# Shaping a nanobody against an EthD family reductase

Our target was an EthD family reductase from Pseudomonadota: MIKVSVFYPNQADKKFDLDYYLGQHMPMVEARFGEACREASVEVGILGVAPGTTPAFIVTCHLTFDSVDAFQTAFAPHVAEIMGDIPNYTDIEPVIQIGEVRRGPLVR

Our starting binder was this nanobody: QLQLVESGGGLVQAGGSMRLSCAASRNIINDVVGWHRQAPGKQRELVAKIFEDDIKYADSVKGRFTISRDNTKNTVYLQMNSLKVEDTAVYYCAAVDVEELRFYWGQGTQVTVSS

This is the structural model for those sequences.
């Protein structure tokens, strides 16, 4: 199981339209990936951990897929639509990485 | 790398027309290219975008604005007709390279629509 992580660095003079992101971009992404995307989450940065610091990322998104191949297969037909929508909500260049899930979520 | 240079902005009276150009430093066949605008005190918004034969317009400009491209000149155009004072903004060209997953912005061109 893998996780695609999308990080929007917290940068001065940059903008992020959260209403568009949550109301338009993410619903489109979730519809395009369909059942291939097992989990999706979006977090808004509120604080840095160290006292008096701001968050490193203004927004983070995590998407779970069964494998890298499952992600690439689901993403390939929609790259232009998904990536091309980014300028509609931000001028921040996201940092994107794929991680292997080595320990699942703790559910209590 | 991709450089984008906008041109064609300026002052125009309401009801008038203007064409913006976005010249790219390489071919843009594999790029999603779009025009975005930012009015004073407002967030940047999509105006129009084009990828291959797919075109999308903001509702506020449908029927008045036309996006087109000339691949032989590596240039994307925005034809703006029936201009309104509300169209006053800095207009930016943006491109998303779908192979490298990178995006680029021009410096912007001012469009001012006077009543």

Let's begin with the site, numbering each chain sequentially rather than by an antibody scheme. The target offered a helical surface, including A80, M83, G84, I86, P87 and N88, followed by a loop carrying the acidic D91 and E93. The nanobody's CDR3 loop reached across both parts. Its V32 in CDR1 and F51 in CDR2 lay against target A80, while its framework residues H36, L46 and W105 gathered around target P87, N88 and D91.

All the structures and binding effects here were computed, and none was measured. Each trial made one mutation in the best design so far, which we'll call the parent sequence.

## CDR3 across the helical surface and acidic loop

The first trial, V98→A in CDR3, was predicted to impair binding. Valine had rested against target A80, and with alanine the complex could not be modelled with confidence. Removing two methyl groups probably left the side chain too short to cover that spot. Valine stayed.

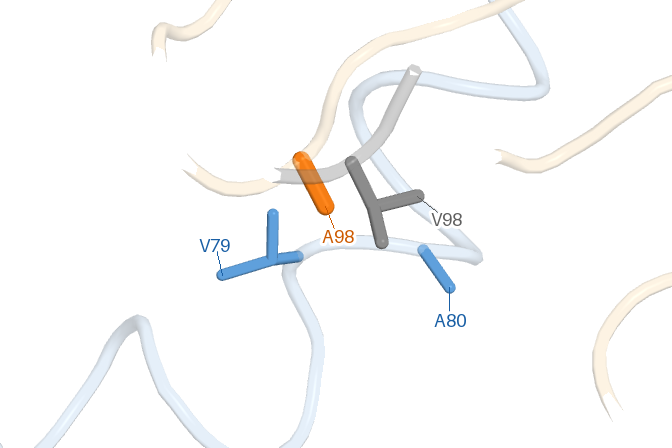
V98→A is shown near target V79 and A80, with the old side chain gray, the new one orange and target residues blue, as in all the close-ups. In every panel, a dashed line is a polar contact in that particular model; the text goes by what most predictions agree on, which may be fewer bonds.

Next came F103→R, also in CDR3, and predicted affinity decreased. The phenylalanine had lain against target I86, D91, I92, E93 and P94, whereas the arginine variant had no reliable placement. You might expect a positive charge to suit an acidic loop, but it apparently could not make up for the lost nonpolar packing.

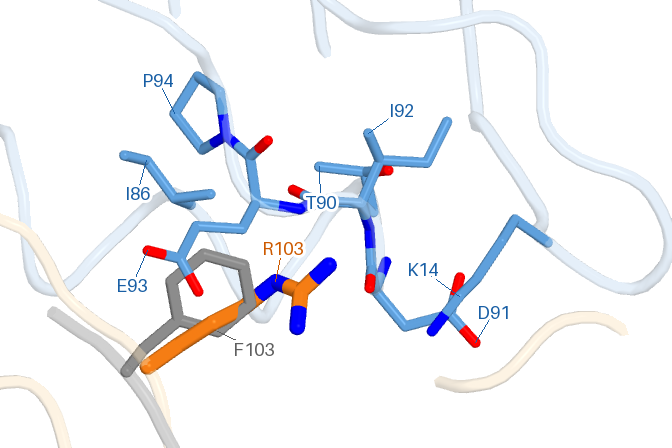
The F103→R variant is laid onto the earlier design's pose, beside target K14, I86 and T90 through P94.

With F103→L, the nanobody was predicted to bind more tightly. Leucine sat against target P87 and D91 and made a backbone hydrogen bond to target E93, although binder R102 stopped packing against that glutamate. A smaller nonpolar side chain may have let the backbone settle closer to the loop, which would be worth more than the ring's wider reach. This became the parent sequence.

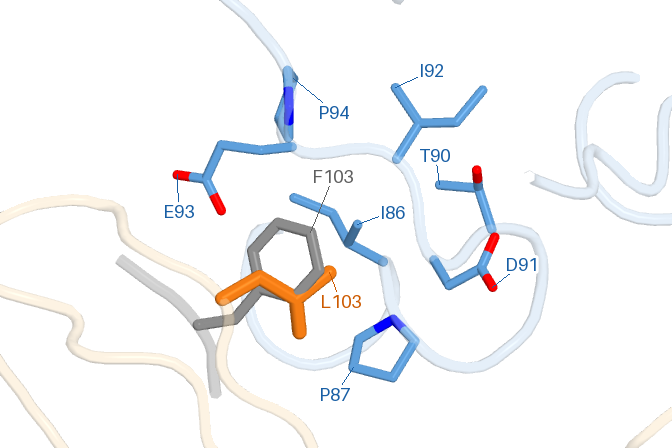
F103→L is shown with target I86, P87 and T90 through P94.

The CDR3 mutation L101→R was computed to be unfavorable. Leucine had touched target M83. Arginine kept that contact, reached target F75 and V79, and hydrogen bonded to target Q72, while binder L103 picked up target I86. However, binder V32 and V96 both lost target G84, and V96 also lost target P87. The new contacts seem to have come at the cost of a close fit along the helix, so L101 remained.

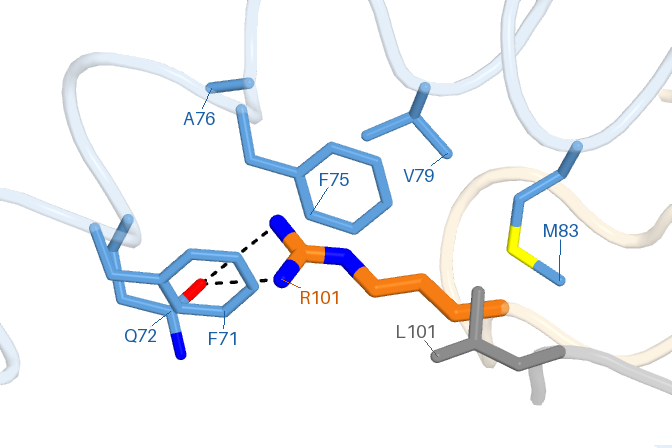
L101→R appears among target F71, Q72, F75, A76, V79 and M83.

Back at binder position 103, L103→Y decreased predicted affinity sharply. Leucine's contacts with target P87, D91 and E93 gave way to an uncertain pose. Tyrosine restored a bulky ring and added a hydroxyl, which may have been hard to accommodate against the loop.

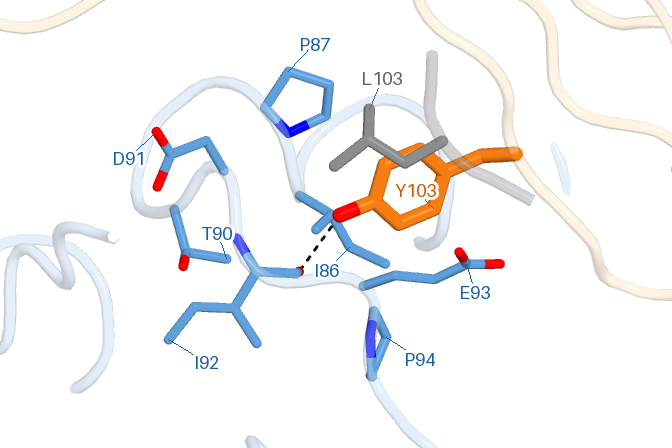
L103→Y is drawn beside target I86, P87 and T90 through P94.

V96→P, in CDR3, was far inferior by the score. Valine had covered target M83, G84 and P87, a patch where glycine's lack of a side chain allows a close approach. No dependable complex emerged with proline, which restricts the backbone and removes its amide hydrogen, and so may have distorted the base of CDR3.

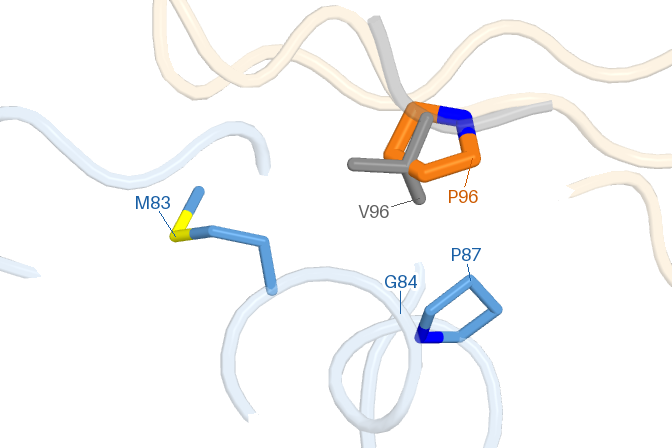
The V96→P variant is overlaid on the earlier design's pose, with target M83, G84 and P87.

L101→T was predicted to impair binding severely. The parent's leucine reached target M83, but the threonine variant could not be placed reliably. Methionine makes a good partner for a long nonpolar side chain, and threonine was probably too short and polar here. Even arginine had preserved that contact.

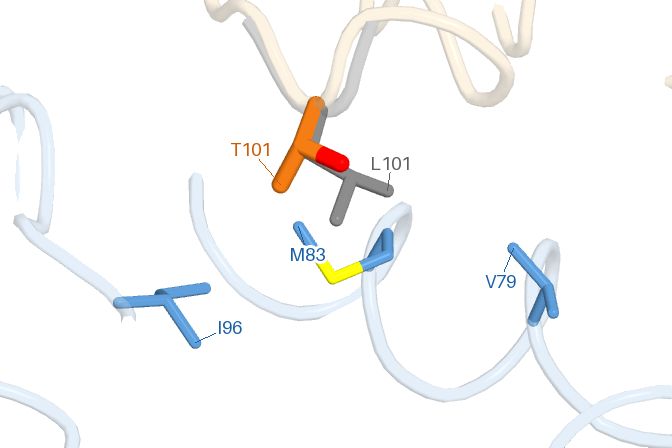
L101→T is shown near target V79, M83 and I96.

The next trial, V98→T, was computed to be favorable. In the current parent sequence, valine touched target V79 and A80, and threonine touched the same pair, so the contacts don't explain the gain. Unlike alanine, threonine keeps valine's branched shape, and its hydroxyl may suit a partly exposed position. T98 was carried forward.

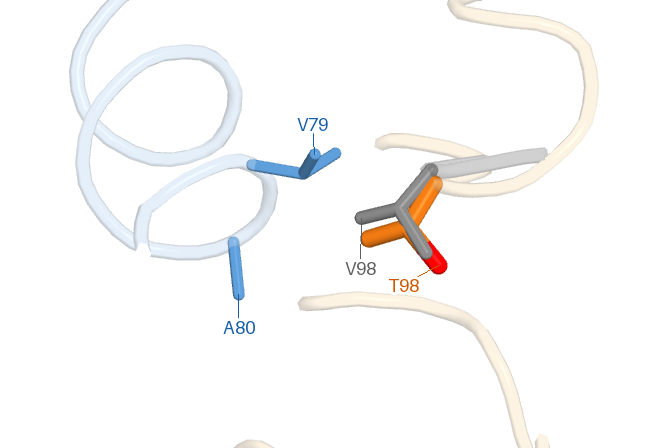
V98→T is drawn with target V79 and A80.

With L103→A, the nanobody was predicted to bind much more weakly. Leucine had supplied packing against target P87 and the backbone hydrogen bond to target E93, while alanine left the pose unresolved. Alanine has the same backbone groups, so the result suggests that leucine's side chain was needed to hold this segment in place.

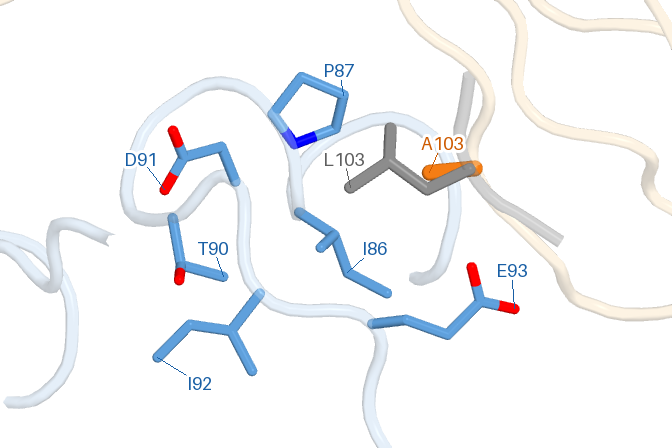
L103→A appears beside target I86, P87 and T90 through E93.

At the base of CDR3, A94→V increased predicted affinity. Both side chains touched target P87, but with valine present, binder L103 also gained packing against target I86 and E93. The extra nonpolar bulk plausibly filled space beside the proline ring and helped seat the leucine. V94 joined the parent sequence.

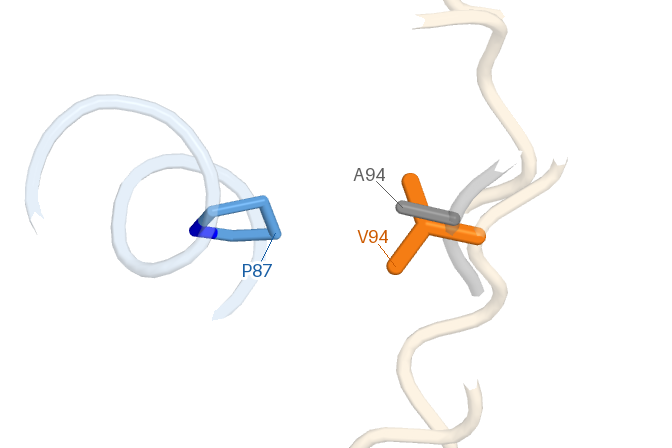
A94→V is shown next to target P87.

## Charged side chains facing target G84 and E93

Now let's move to CDR2, where K49→A was computed to be strongly unfavorable. Lysine had donated a hydrogen bond to the backbone of target G84. Alanine only grazed target A80, and the nanobody adopted a different pose. That suggests the lysine's long reach to the helix backbone helped set the binder's orientation.

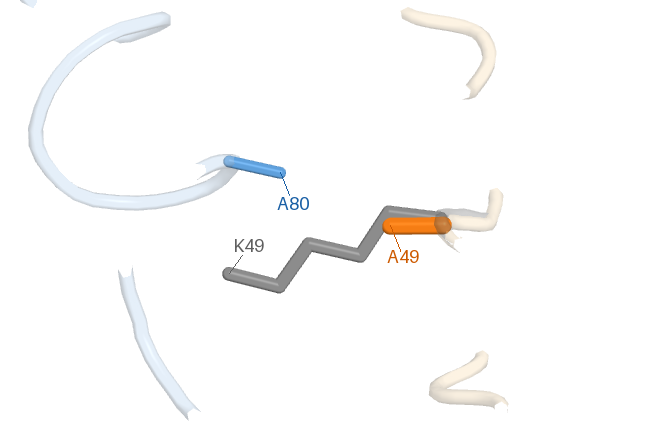
K49→A is shown near target A80, with the old binder laid onto the new pose.

In CDR3, R102→K left predicted affinity essentially unchanged. Arginine had formed a salt bridge with target E93, whereas lysine made only glancing contact with it. Perhaps a positive charge near the acidic loop was enough without a well-formed bridge. The parent sequence kept R102.

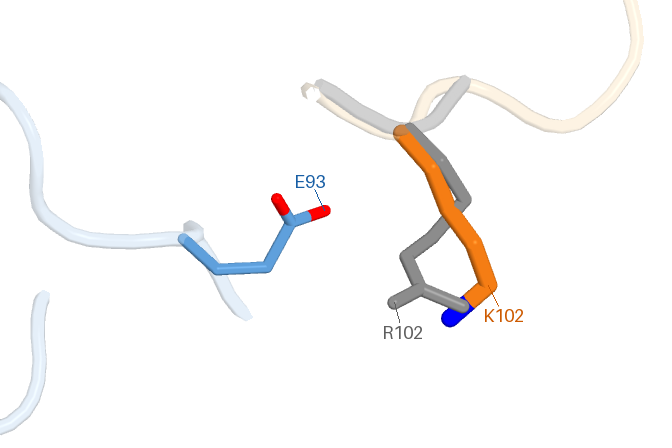
R102→K is drawn beside target E93.

K49→N brought a large decrease in predicted affinity. Asparagine lay against target A80, the hydrogen bond to the backbone of target G84 was gone, and the pose again changed. Asparagine can donate hydrogen bonds, but it is shorter than lysine and uncharged, so polarity alone appeared insufficient.

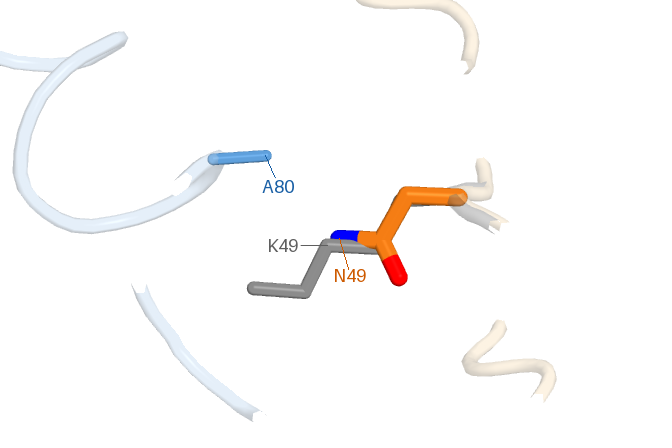
K49→N appears with target A80, the old binder overlaid on the new pose.

R102→Y was inferior by the score. Tyrosine packed against target E93, but a neutral ring could not reproduce arginine's salt bridge. Taken with the lysine trial, this suggests that charge mattered more than simple contact at this position.

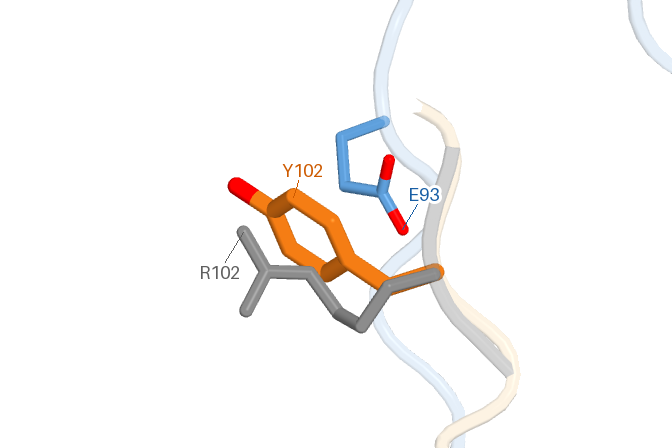
R102→Y is shown next to target E93.

## CDR2 and CDR3 around the helical surface

The CDR2 mutation F51→N was predicted to impair binding. Phenylalanine had covered target A80, which asparagine scarcely reached, and binder V96 lost its contact with target G84. A broad nonpolar ring probably suited the alanine's methyl group better than a small amide did. F51 stayed.

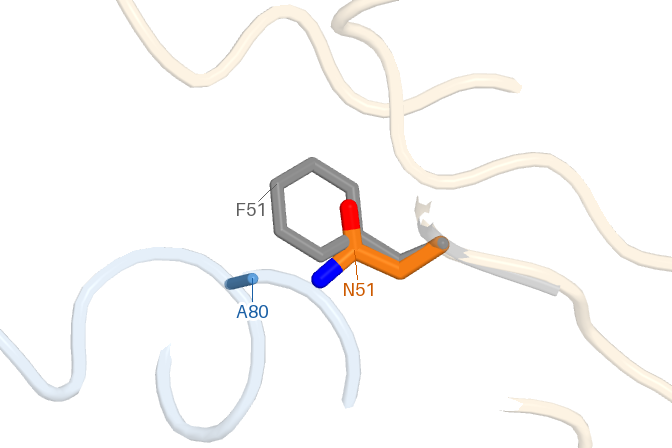
F51→N is drawn near target A80.

Further along CDR2, I55→T made no appreciable difference to predicted binding. Neither residue had a consistent contact with the target, which may be why a smaller, more polar side chain was tolerated. The parent sequence retained I55.

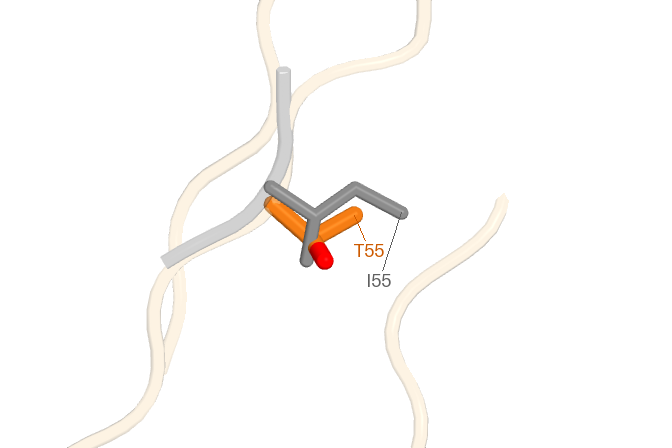
I55→T is shown with no target residue close enough to be drawn.

In CDR3, V96→L was computed to be highly unfavorable. Valine had fitted against target M83, G84 and P87, and the leucine variant yielded no trustworthy pose. Both residues are nonpolar, so shape is the likely explanation. Leucine is longer and branches further from the backbone, and it may have crowded the helix.

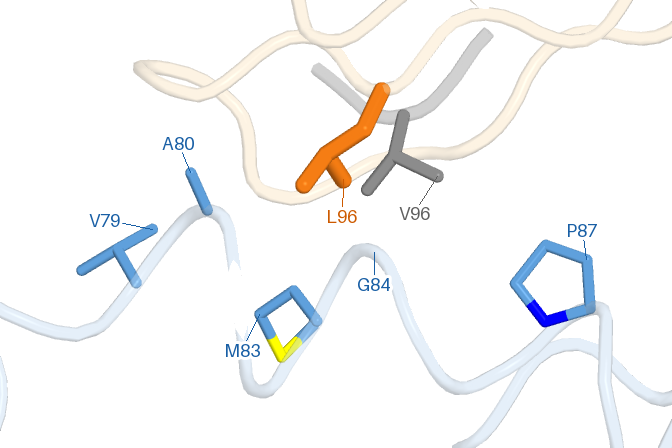
V96→L appears among target V79, A80, M83, G84 and P87.

## The whole interface

The best design carried F103→L, V98→T and A94→V, and it was predicted to bind much more tightly than the starting nanobody, with a confidently modelled interface.

Here is its sequence: QLQLVESGGGLVQAGGSMRLSCAASRNIINDVVGWHRQAPGKQRELVAKIFEDDIKYADSVKGRFTISRDNTKNTVYLQMNSLKVEDTAVYYCVAVDTEELRLYWGQGTQVTVSS

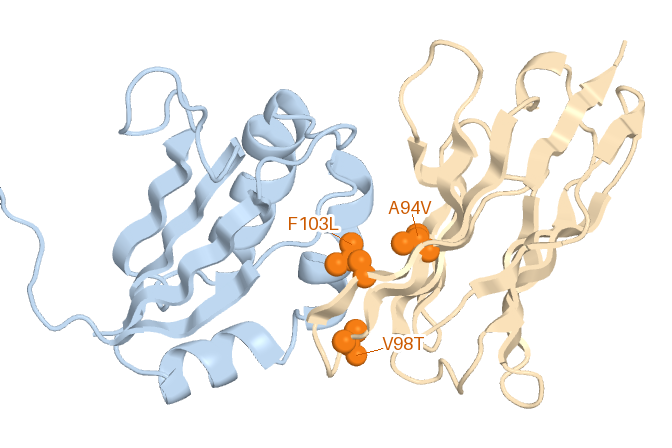
The whole final complex is shown with the target pale blue, the binder pale orange and the side chains that differ from the start as orange spheres.

So what did this target want from a binder? Along the helical surface, the predictions favored closely sized nonpolar side chains: binder V94 against target P87, binder V96 over target M83, G84 and P87, binder L101 against target F75 and M83, and binder F51 on target A80. Beside target V79 and A80, they preferred a small, branched threonine at binder position 98. Where the helix met the loop, they favored leucine at binder position 103, packing against target I86, P87 and E93 with a backbone hydrogen bond to that glutamate.

They also favored lysine at binder position 49, reaching the backbone of target G84, and either arginine or lysine at binder position 102, near target E93. Binder V32, H36 and W105 added packing, and binder R44 formed a salt bridge with target D91, though no trial tested those positions.

Finally, the predictions argued against shortening the binder's side chains at 49, 51, 98 or 101, putting proline or leucine at 96, or trading the charge at 102 for a ring. They disfavored arginine at 101 and 103, and aromatic rings or alanine at 103. On this surface, a close fit appeared to count for more than touching additional residues.